# Substitutions in a nanobody against a YfbU family protein

The target is a YfbU family protein from Bacillota.

Target sequence: MELTRVERIILANQYRILEALYPEDAESYANNRKALEEGFELHYSELFGSLSENELNSEECREVIEILNLYRALTFSYEELEDKSDLDEYAVMFRGFDLNDEYEGKRVIYARYFINDLDRFEELKYGKSYAECNSHSEMMPKYRRMLDKWQKLGKSFELTKDQIISIVK

Starting nanobody, numbered sequentially along the chain: QVQLQESGGGLVQPGGSLRLSCAASGFTFSKSFMYWVRQAPEKGLEWVSTIYFTGGVAYYKDSVKGRFTVSRDNAKNTLYLQMNSLKPEDAAQYYCATENKDFPLPLYRGQGTQVTVSS

This is the structural model for those sequences.
């Protein structure tokens, strides 16, 4: 792993600040600072242990948000129905993504961030204090079919029972 | 051009009540989700309540459940927040807010109204 001289000095200064703010961890921060100051390149990768190697790009983030918005439309439309016969309430519940799947795992983390940390889509917590967003099974192919059906309905938030059934089936 | 104007803030003692209003224009209010958010000094923006565009479904932050009631009058393009049993921790600048229904970013808000709770 390579760092520029500018990056090394910025990081070294940050670790000096952390040493001063958090004396209980000062030895660890000082070791990291010394590796940057002296240029011990082998140890640079250890500094990024808290950073995910992969990013979720803007298009992927938007797709997750669209899935949340779809479930908002489904949930609100379901709650407004006078006759809920033949439609299981669990069919309109957002279950999340598969945390153990390489592709979907980042989507779990992003959904948790958006709902729990950004305080958006509180209805998708279903009365819990924290939305786990972990379905324990692959969901993205199903969500993409559901999004396609919802798009063809004009992304309506006033869905009929038959429209809800069509989307979730 | 979304326009939101909050009013009804003021000074109240602990245990007191206030009713906030938000006049809305520049968008289709009757088809928009509406929010109340607040910001105390040197703190981030905090979500308080959400109300569905029909007015039949509302959600609240746990710390205000049972004390605050959000409502809307779609004929008057007005959002309300009834705040009862006010506590010192409720003191903040209160904003009404809305979002683009098709994509819920960014969050549009007014200038806010100040709620002060002191003995």

All structures and binding outcomes here are computed predictions, not measurements.

## Trial 1

What happens when Y52N shortens a side chain in the binder's CDR2 and L105G removes one from CDR3?

Result: The variant is predicted to bind more tightly and becomes the parent sequence. Tyr52 lies against the target's Phe76 and Glu80 and hydrogen-bonds to the backbone of its Phe157. Asn52 keeps the Phe76 contact and hydrogen-bonds to Glu80, a natural partner for an amide.

Gly105 gives up leucine's contact with target Phe114, which binder Phe103 takes over as it leaves target Arg62. Binder Glu99 loses its salt bridge to target Arg120. Either substitution could be behind the gain.

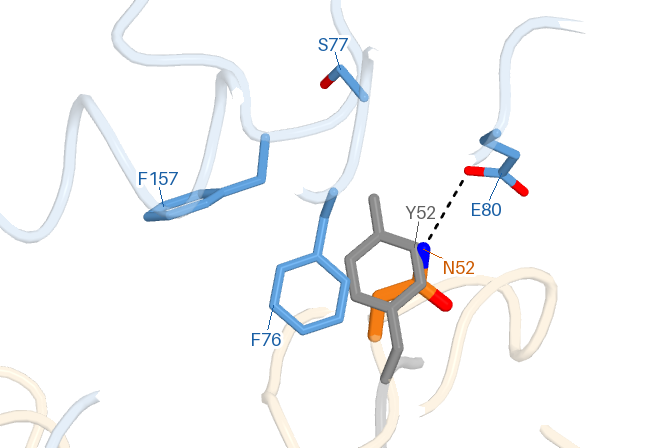
Y52N, with the old side chain in gray, the new one in orange and target Phe76, Ser77, Glu80 and Phe157 in blue. The close-ups each come from a single predicted structure, whose polar contacts are dashed; the text counts only contacts that most of the models share.

## Trial 2

How does the binder respond when F33Y adds a hydroxyl in CDR1 and Y59Q trades a CDR2 ring for an amide?

Result: It is predicted to bind far more weakly, so the parent sequence stays. In the parent, Phe33 sits against the target's Arg72, Phe76 and Phe157, and Tyr59 against its Phe76 and Glu123. Disturbing two rings around Phe76 may be costly, but the variant cannot be placed reliably, so its contacts are unknown.

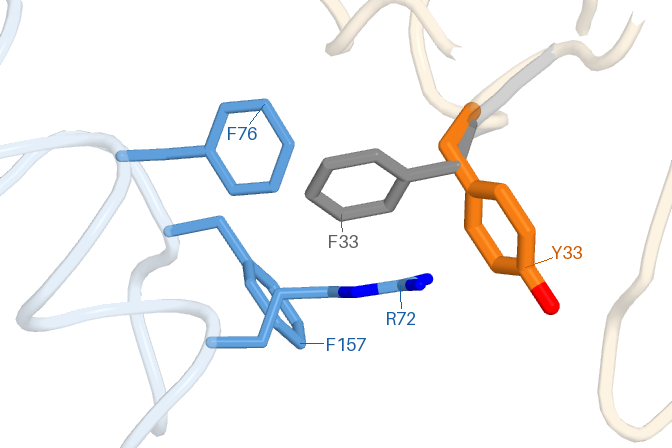
F33Y laid onto the parent's pose, beside target Arg72, Phe76 and Phe157.

## Trial 3

What follows from a flexible methionine and a polar asparagine in CDR2, through F53M and V57N?

Result: The pair is set aside, as the variant is predicted to bind much more weakly. Phe53 rests on target Phe157, whereas Met53 finds no lasting partner. Val57 touches the target's Phe76, Glu79 and Glu80, but Asn57 keeps only Glu80. Also lost are binder Lys31's salt bridge to target Glu158 and binder Thr54's hydrogen bond to Glu80. Reduced nonpolar contact with both target rings is a plausible cause.

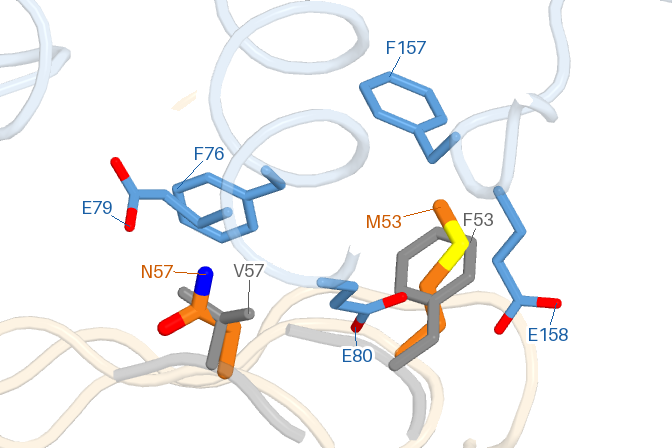
V57N and F53M with target Phe76, Glu79, Glu80, Phe157 and Glu158.

## Trial 4

What if V57L lengthens a nonpolar CDR2 side chain while P106A loosens the CDR3 backbone?

Result: This design is predicted to bind far more weakly and is dropped. Pro106 only grazes the target's Asp119 and Arg120, while Val57 fits against its Phe76, Glu79 and Glu80. Leucine may be the wrong shape for that spot, though without a dependable model of the complex, an effect on CDR3 is also possible.

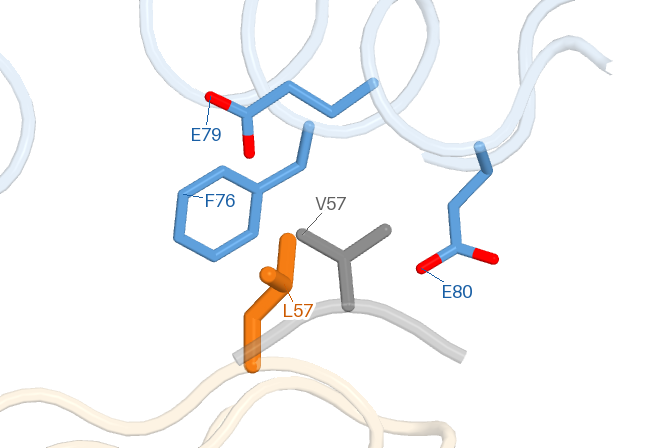
V57L next to target Phe76, Glu79 and Glu80.

## Trial 5

What comes of replacing two binder tyrosines, with Y35F in CDR1 and Y59N in CDR2?

Result: The parent sequence is kept, because the variant is predicted to bind more weakly. Phe35 still touches target Arg72 but lacks the hydroxyl that hydrogen-bonds to it. Asn59 retains target Phe76 and loses Glu123.

In CDR3, Phe103 leaves target Phe114, and Pro104 loses its hold on target Arg120 and Phe121. New contacts, including a salt bridge from binder Glu99 to Arg120, apparently do not compensate.

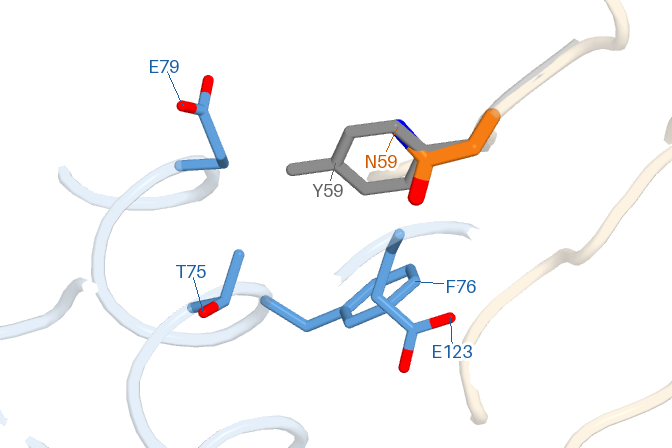
Y59N with target Thr75, Phe76, Glu79 and Glu123.

## Trial 6

How does the design fare with a longer amide in CDR2, N52Q, and a ring replacing an acid in CDR3, D102Y?

Result: It is predicted to bind much more weakly and is not carried forward. Asn52 touches target Phe76 and hydrogen-bonds to Glu80, while Asp102 has no regular partner on the target. An extra methylene could misplace the amide, or tyrosine could reshape CDR3. The variant's placement is too uncertain to tell.

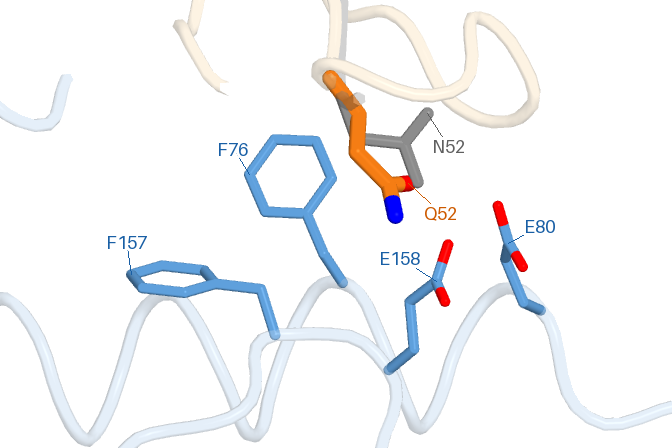
N52Q among target Phe76, Glu80, Phe157 and Glu158.

## Trial 7

What do glutamines do in place of two binder tyrosines, through Y35Q and Y59Q?

Result: The variant is predicted to bind about as tightly as the parent sequence, which stays. Gln35 merely brushes target Arg72 instead of hydrogen-bonding to it, and Gln59 keeps target Phe76 but not Glu123. Hydrogen bonds to target Glu80 and the salt bridge to Glu158 also go.

In exchange, binder Thr50 reaches Phe76, and binder Glu99 touches target Arg120 and hydrogen-bonds to the Phe121 backbone. These gains may offset the losses.

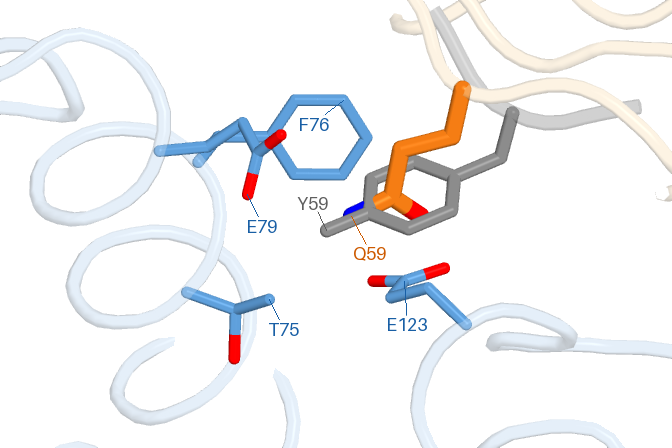
Y59Q facing target Thr75, Phe76, Glu79 and Glu123.

## Trial 8

What is the effect of removing a CDR2 hydroxyl with Y59F and shortening a CDR3 acid with E99D?

Result: Predicted to bind more tightly, this variant becomes the parent sequence. Phe59 adds the target's Thr75 and Glu79 to tyrosine's contacts with Phe76 and Glu123, suggesting that the plain ring settles more fully against the helix. Asp99 forms salt bridges with both target Arg72 and Arg120, where Glu99 reaches only Arg72.

The backbone hydrogen bond to Arg120 passes from binder Pro104 to Gly105, while binder Lys31 and Asn52 lose their polar links to the target. Either substitution, or both, may supply the improvement.

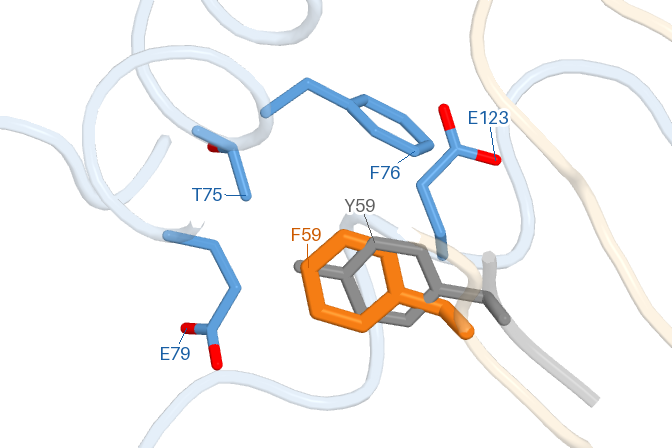
Y59F beside target Thr75, Phe76, Glu79 and Glu123.

## Trial 9

What happens when CDR2 gains a ring through T54Y and gives one up through F59S?

Result: The binder is predicted to bind far more weakly, and the parent sequence stands. Serine is too small to cover the four target residues that Phe59 touches. Thr54 only skims target Glu80 and Glu158, and a tyrosine there might crowd them. Both ideas are conjecture, since no trustworthy binding arrangement emerges.

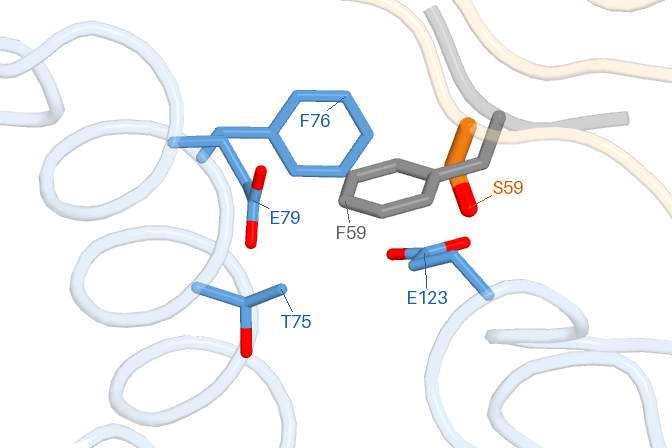
F59S with target Thr75, Phe76, Glu79 and Glu123.

## Trial 10

What if V57F enlarges one CDR2 side chain and F59Y restores the hydroxyl on another?

Result: Neither is kept, for the variant is predicted to bind much more weakly. Phe57 holds target Phe76 and Glu79 but loses valine's contact with Glu80. Tyr59 loses Glu79, while binder Asn52 regains its hydrogen bond to Glu80. Two neighboring rings may compete for room, although these modest changes do not explain so large a drop.

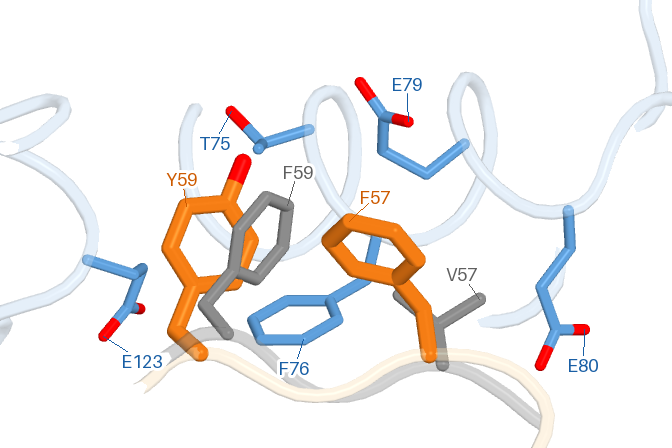
F59Y and V57F along target Thr75, Phe76, Glu79, Glu80 and Glu123.

## Trial 11

How does the binder take the removal of a CDR1 hydroxyl, Y35F, and a whole CDR2 side chain, F53G?

Result: Predicted binding is essentially unchanged, and the parent sequence remains. Phe35 leans on target Arg72 without a hydrogen bond, Gly53 gives up target Phe157, and binder Asn52 again bonds to target Glu80. The ring at position 53 seems dispensable here, which points toward V57N as the likelier problem in trial 3, without proving it.

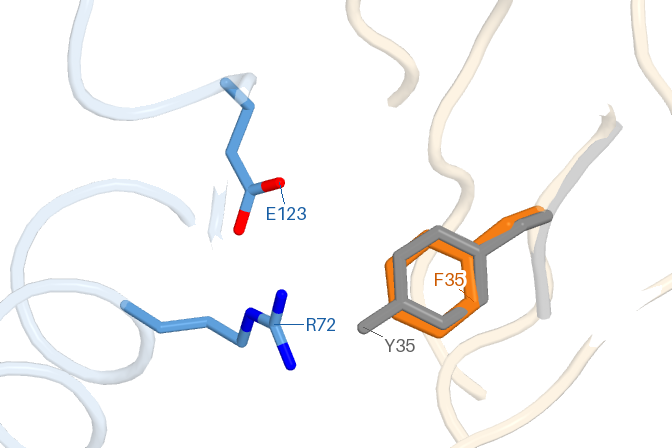
Y35F near target Arg72 and Glu123.

## Trial 12

What follows from a larger ring in CDR2, F59W, and a positive charge in CDR3, L107R?

Result: The variant is predicted to bind more weakly and is set aside. Trp59 keeps target Phe76 and Glu123 and reaches Tyr126, but leaves Thr75 and Glu79. Where Leu107 rests against target Arg120, Arg107 brings a second positive charge close. Repulsion and the shifted ring could each contribute.

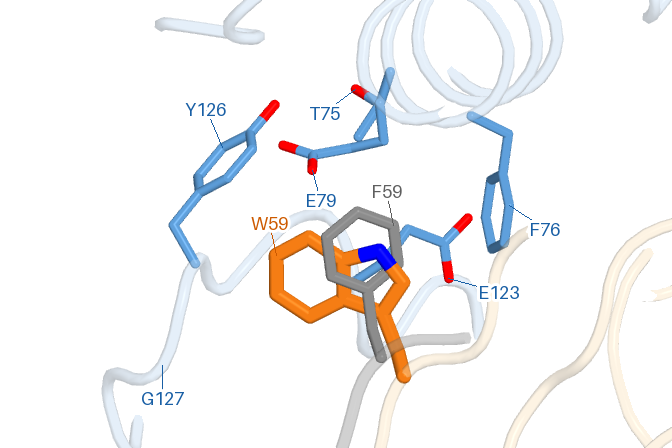
F59W with target Thr75, Phe76, Glu79, Glu123, Tyr126 and Gly127.

## Trial 13

What do two added aromatic rings do, from V57Y in CDR2 and D99F in CDR3?

Result: The parent sequence stays, as this design is predicted to bind far more weakly. Phenylalanine cannot reproduce Asp99's salt bridges to target Arg72 and Arg120, and tyrosine needs much more space than Val57 beside target Phe76, Glu79 and Glu80. Either could matter, but the modeled complex is too doubtful to show new contacts.

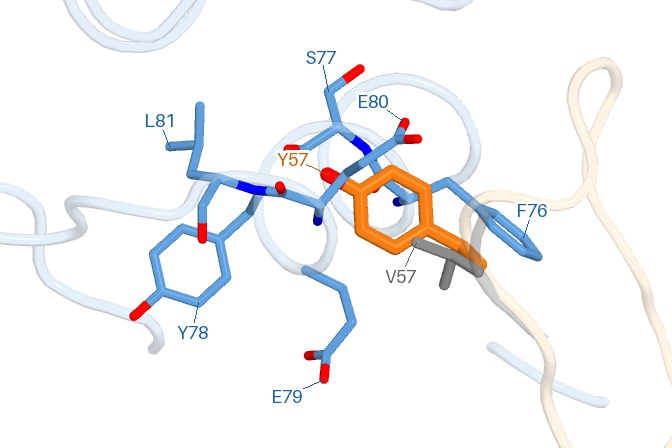
V57Y laid onto the parent's pose, along target residues Phe76 to Leu81.

## Trial 14

How does a more polar ring in CDR1, F33Y, combine with a nonpolar side chain in CDR2, N52L?

Result: The combination is predicted to bind much more weakly and is dropped. Like Phe33, Tyr33 touches target Arg72, Phe76 and Phe157. Leu52 keeps asparagine's Phe76 contact and adds target Glu80, though its side chain cannot hydrogen-bond there.

Nearby, binder Thr50 and Val57 lose Phe76, and binder Phe59 loses target Thr75. The new side chains may hold their own places while displacing their neighbors.

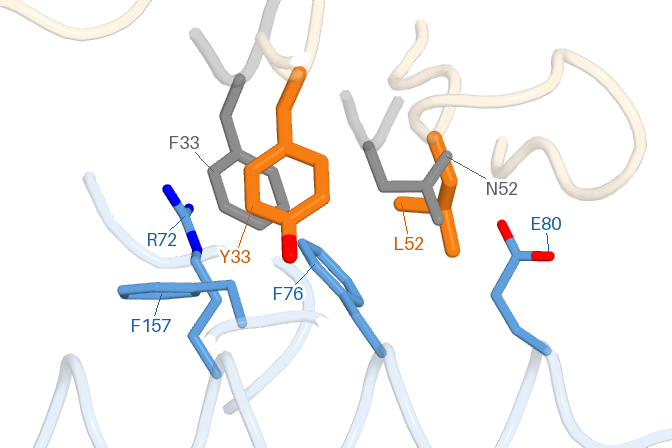
F33Y and N52L around target Arg72, Phe76, Glu80 and Phe157.

## Trial 15

What happens when Y35L removes a CDR1 ring and T54D adds a negative charge to CDR2?

Result: The variant is predicted to bind about equally well, leaving the parent sequence in place. Leu35 loses the hydrogen bond to target Arg72 and finds no other partner. Asp54 puts an acid near target Glu80 and Glu158, which Thr54 scarcely reaches. Both changes look unfavorable, so the contacts do not explain the tolerance.

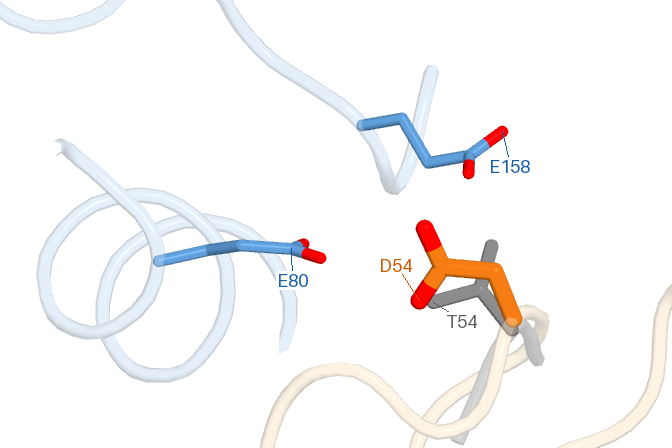
T54D near target Glu80 and Glu158.

## Trial 16

What comes of trimming a methyl group in CDR2 with T54S and freeing the CDR3 backbone with P106G?

Result: This design is predicted to bind more tightly and becomes the parent sequence. Ser54 turns a marginal contact with target Glu80 into a hydrogen bond. Gly106 bonds through its backbone to target Arg120, whereas Pro106 has no stable contact. Glycine's flexibility may let the loop turn toward the arginine.

Binder Tyr35 and Asn52 also gain hydrogen bonds to Arg120 and Glu80, respectively, and binder Lys31 recovers its salt bridge to target Glu158. The gain cannot be assigned to one substitution.

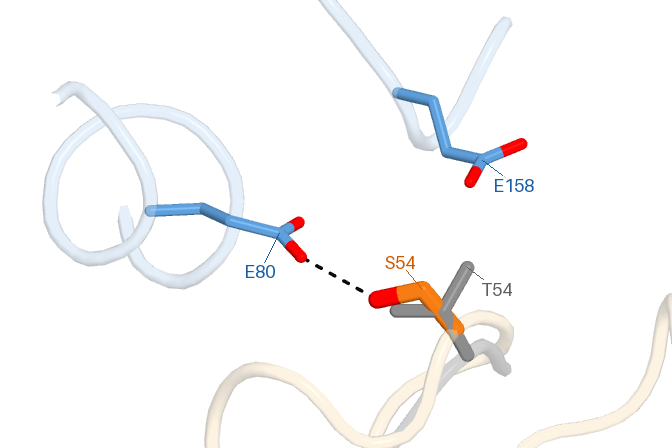
T54S with target Glu80 and Glu158.

## Trial 17

What if F59W in CDR2 is paired with a negative charge in CDR3, L107D?

Result: The variant is predicted to bind more weakly, so it is not kept. Trp59 hydrogen-bonds to target Glu79 but loses Thr75. Asp107 replaces leucine's contact with target Arg120 by a salt bridge, yet binder Tyr35, Asp99 and Gly105 all lose their bonds to that arginine. The new acid may be competing with Arg120's existing partners.

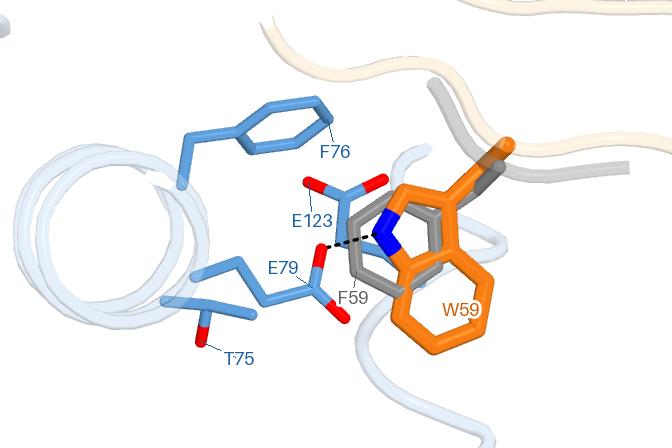
F59W beside target Thr75, Phe76, Glu79 and Glu123.

## Trial 18

How does the binder respond to a hydroxyl in CDR2, F59Y, and an acid in CDR3, N100D?

Result: It is predicted to bind about as tightly as before, and the parent sequence is retained. Tyr59 keeps target Phe76 and Glu123 but loses Thr75 and Glu79. Neither Asn100 nor Asp100 consistently touches the target. Binder Gly106 loses its bond to target Arg120, while framework Trp47 gains a backbone hydrogen bond to target Asp119, perhaps balancing the losses.

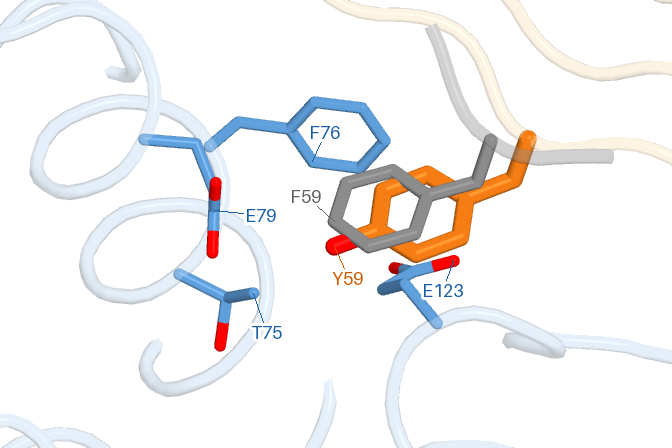
F59Y next to target Thr75, Phe76, Glu79 and Glu123.

## What this target wants from a binder

The best design comes from trial 16 and carries Y52N, T54S, Y59F, E99D, L105G and P106G. It is predicted to bind far more tightly than the starting nanobody, and its interface is modeled with confidence.

Final sequence: QVQLQESGGGLVQPGGSLRLSCAASGFTFSKSFMYWVRQAPEKGLEWVSTINFSGGVAFYKDSVKGRFTVSRDNAKNTLYLQMNSLKPEDAAQYYCATDNKDFPGGLYRGQGTQVTVSS

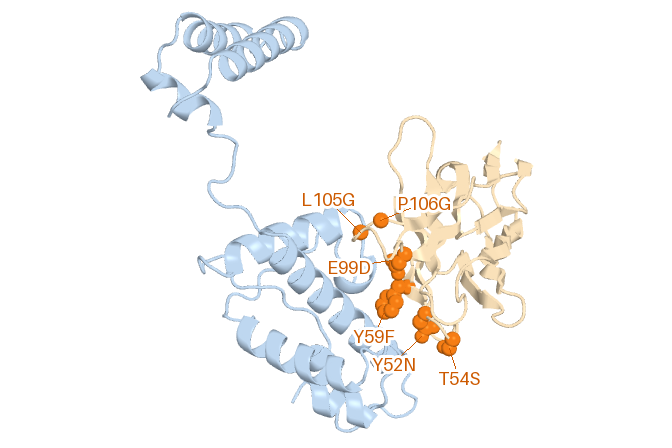
The final complex, with the target in pale blue, the binder in pale orange and side chains that differ from the start as orange spheres.

Because substitutions always come in pairs, preferences at single positions are inferences. Around target Phe76, the predictions favor a close-fitting cluster of binder Phe33, Thr50, Asn52, Val57 and Phe59. Every variant that replaces the compact Val57 or adds a hydroxyl to Phe33 is predicted to bind far more weakly. Position 59 appears best as phenylalanine, though tyrosine and glutamine are tolerated in some combinations.

At target Glu80, the predictions favor short hydrogen-bond donors, binder Asn52 and Ser54. At target Arg120, they favor the binder's short acid Asp99, flexible Gly105 and Gly106, and nonpolar Leu107. Binder Lys31 supplies a positive partner for target Glu158, while binder Tyr35 and Phe53 make contacts that seem replaceable.

The predictions argue against extra bulk at binder positions 52 and 57, tryptophan or a small polar residue at 59, and either charge at 107. They also suggest that a new contact is worth little if it displaces those already surrounding the target's Phe76 or Arg120.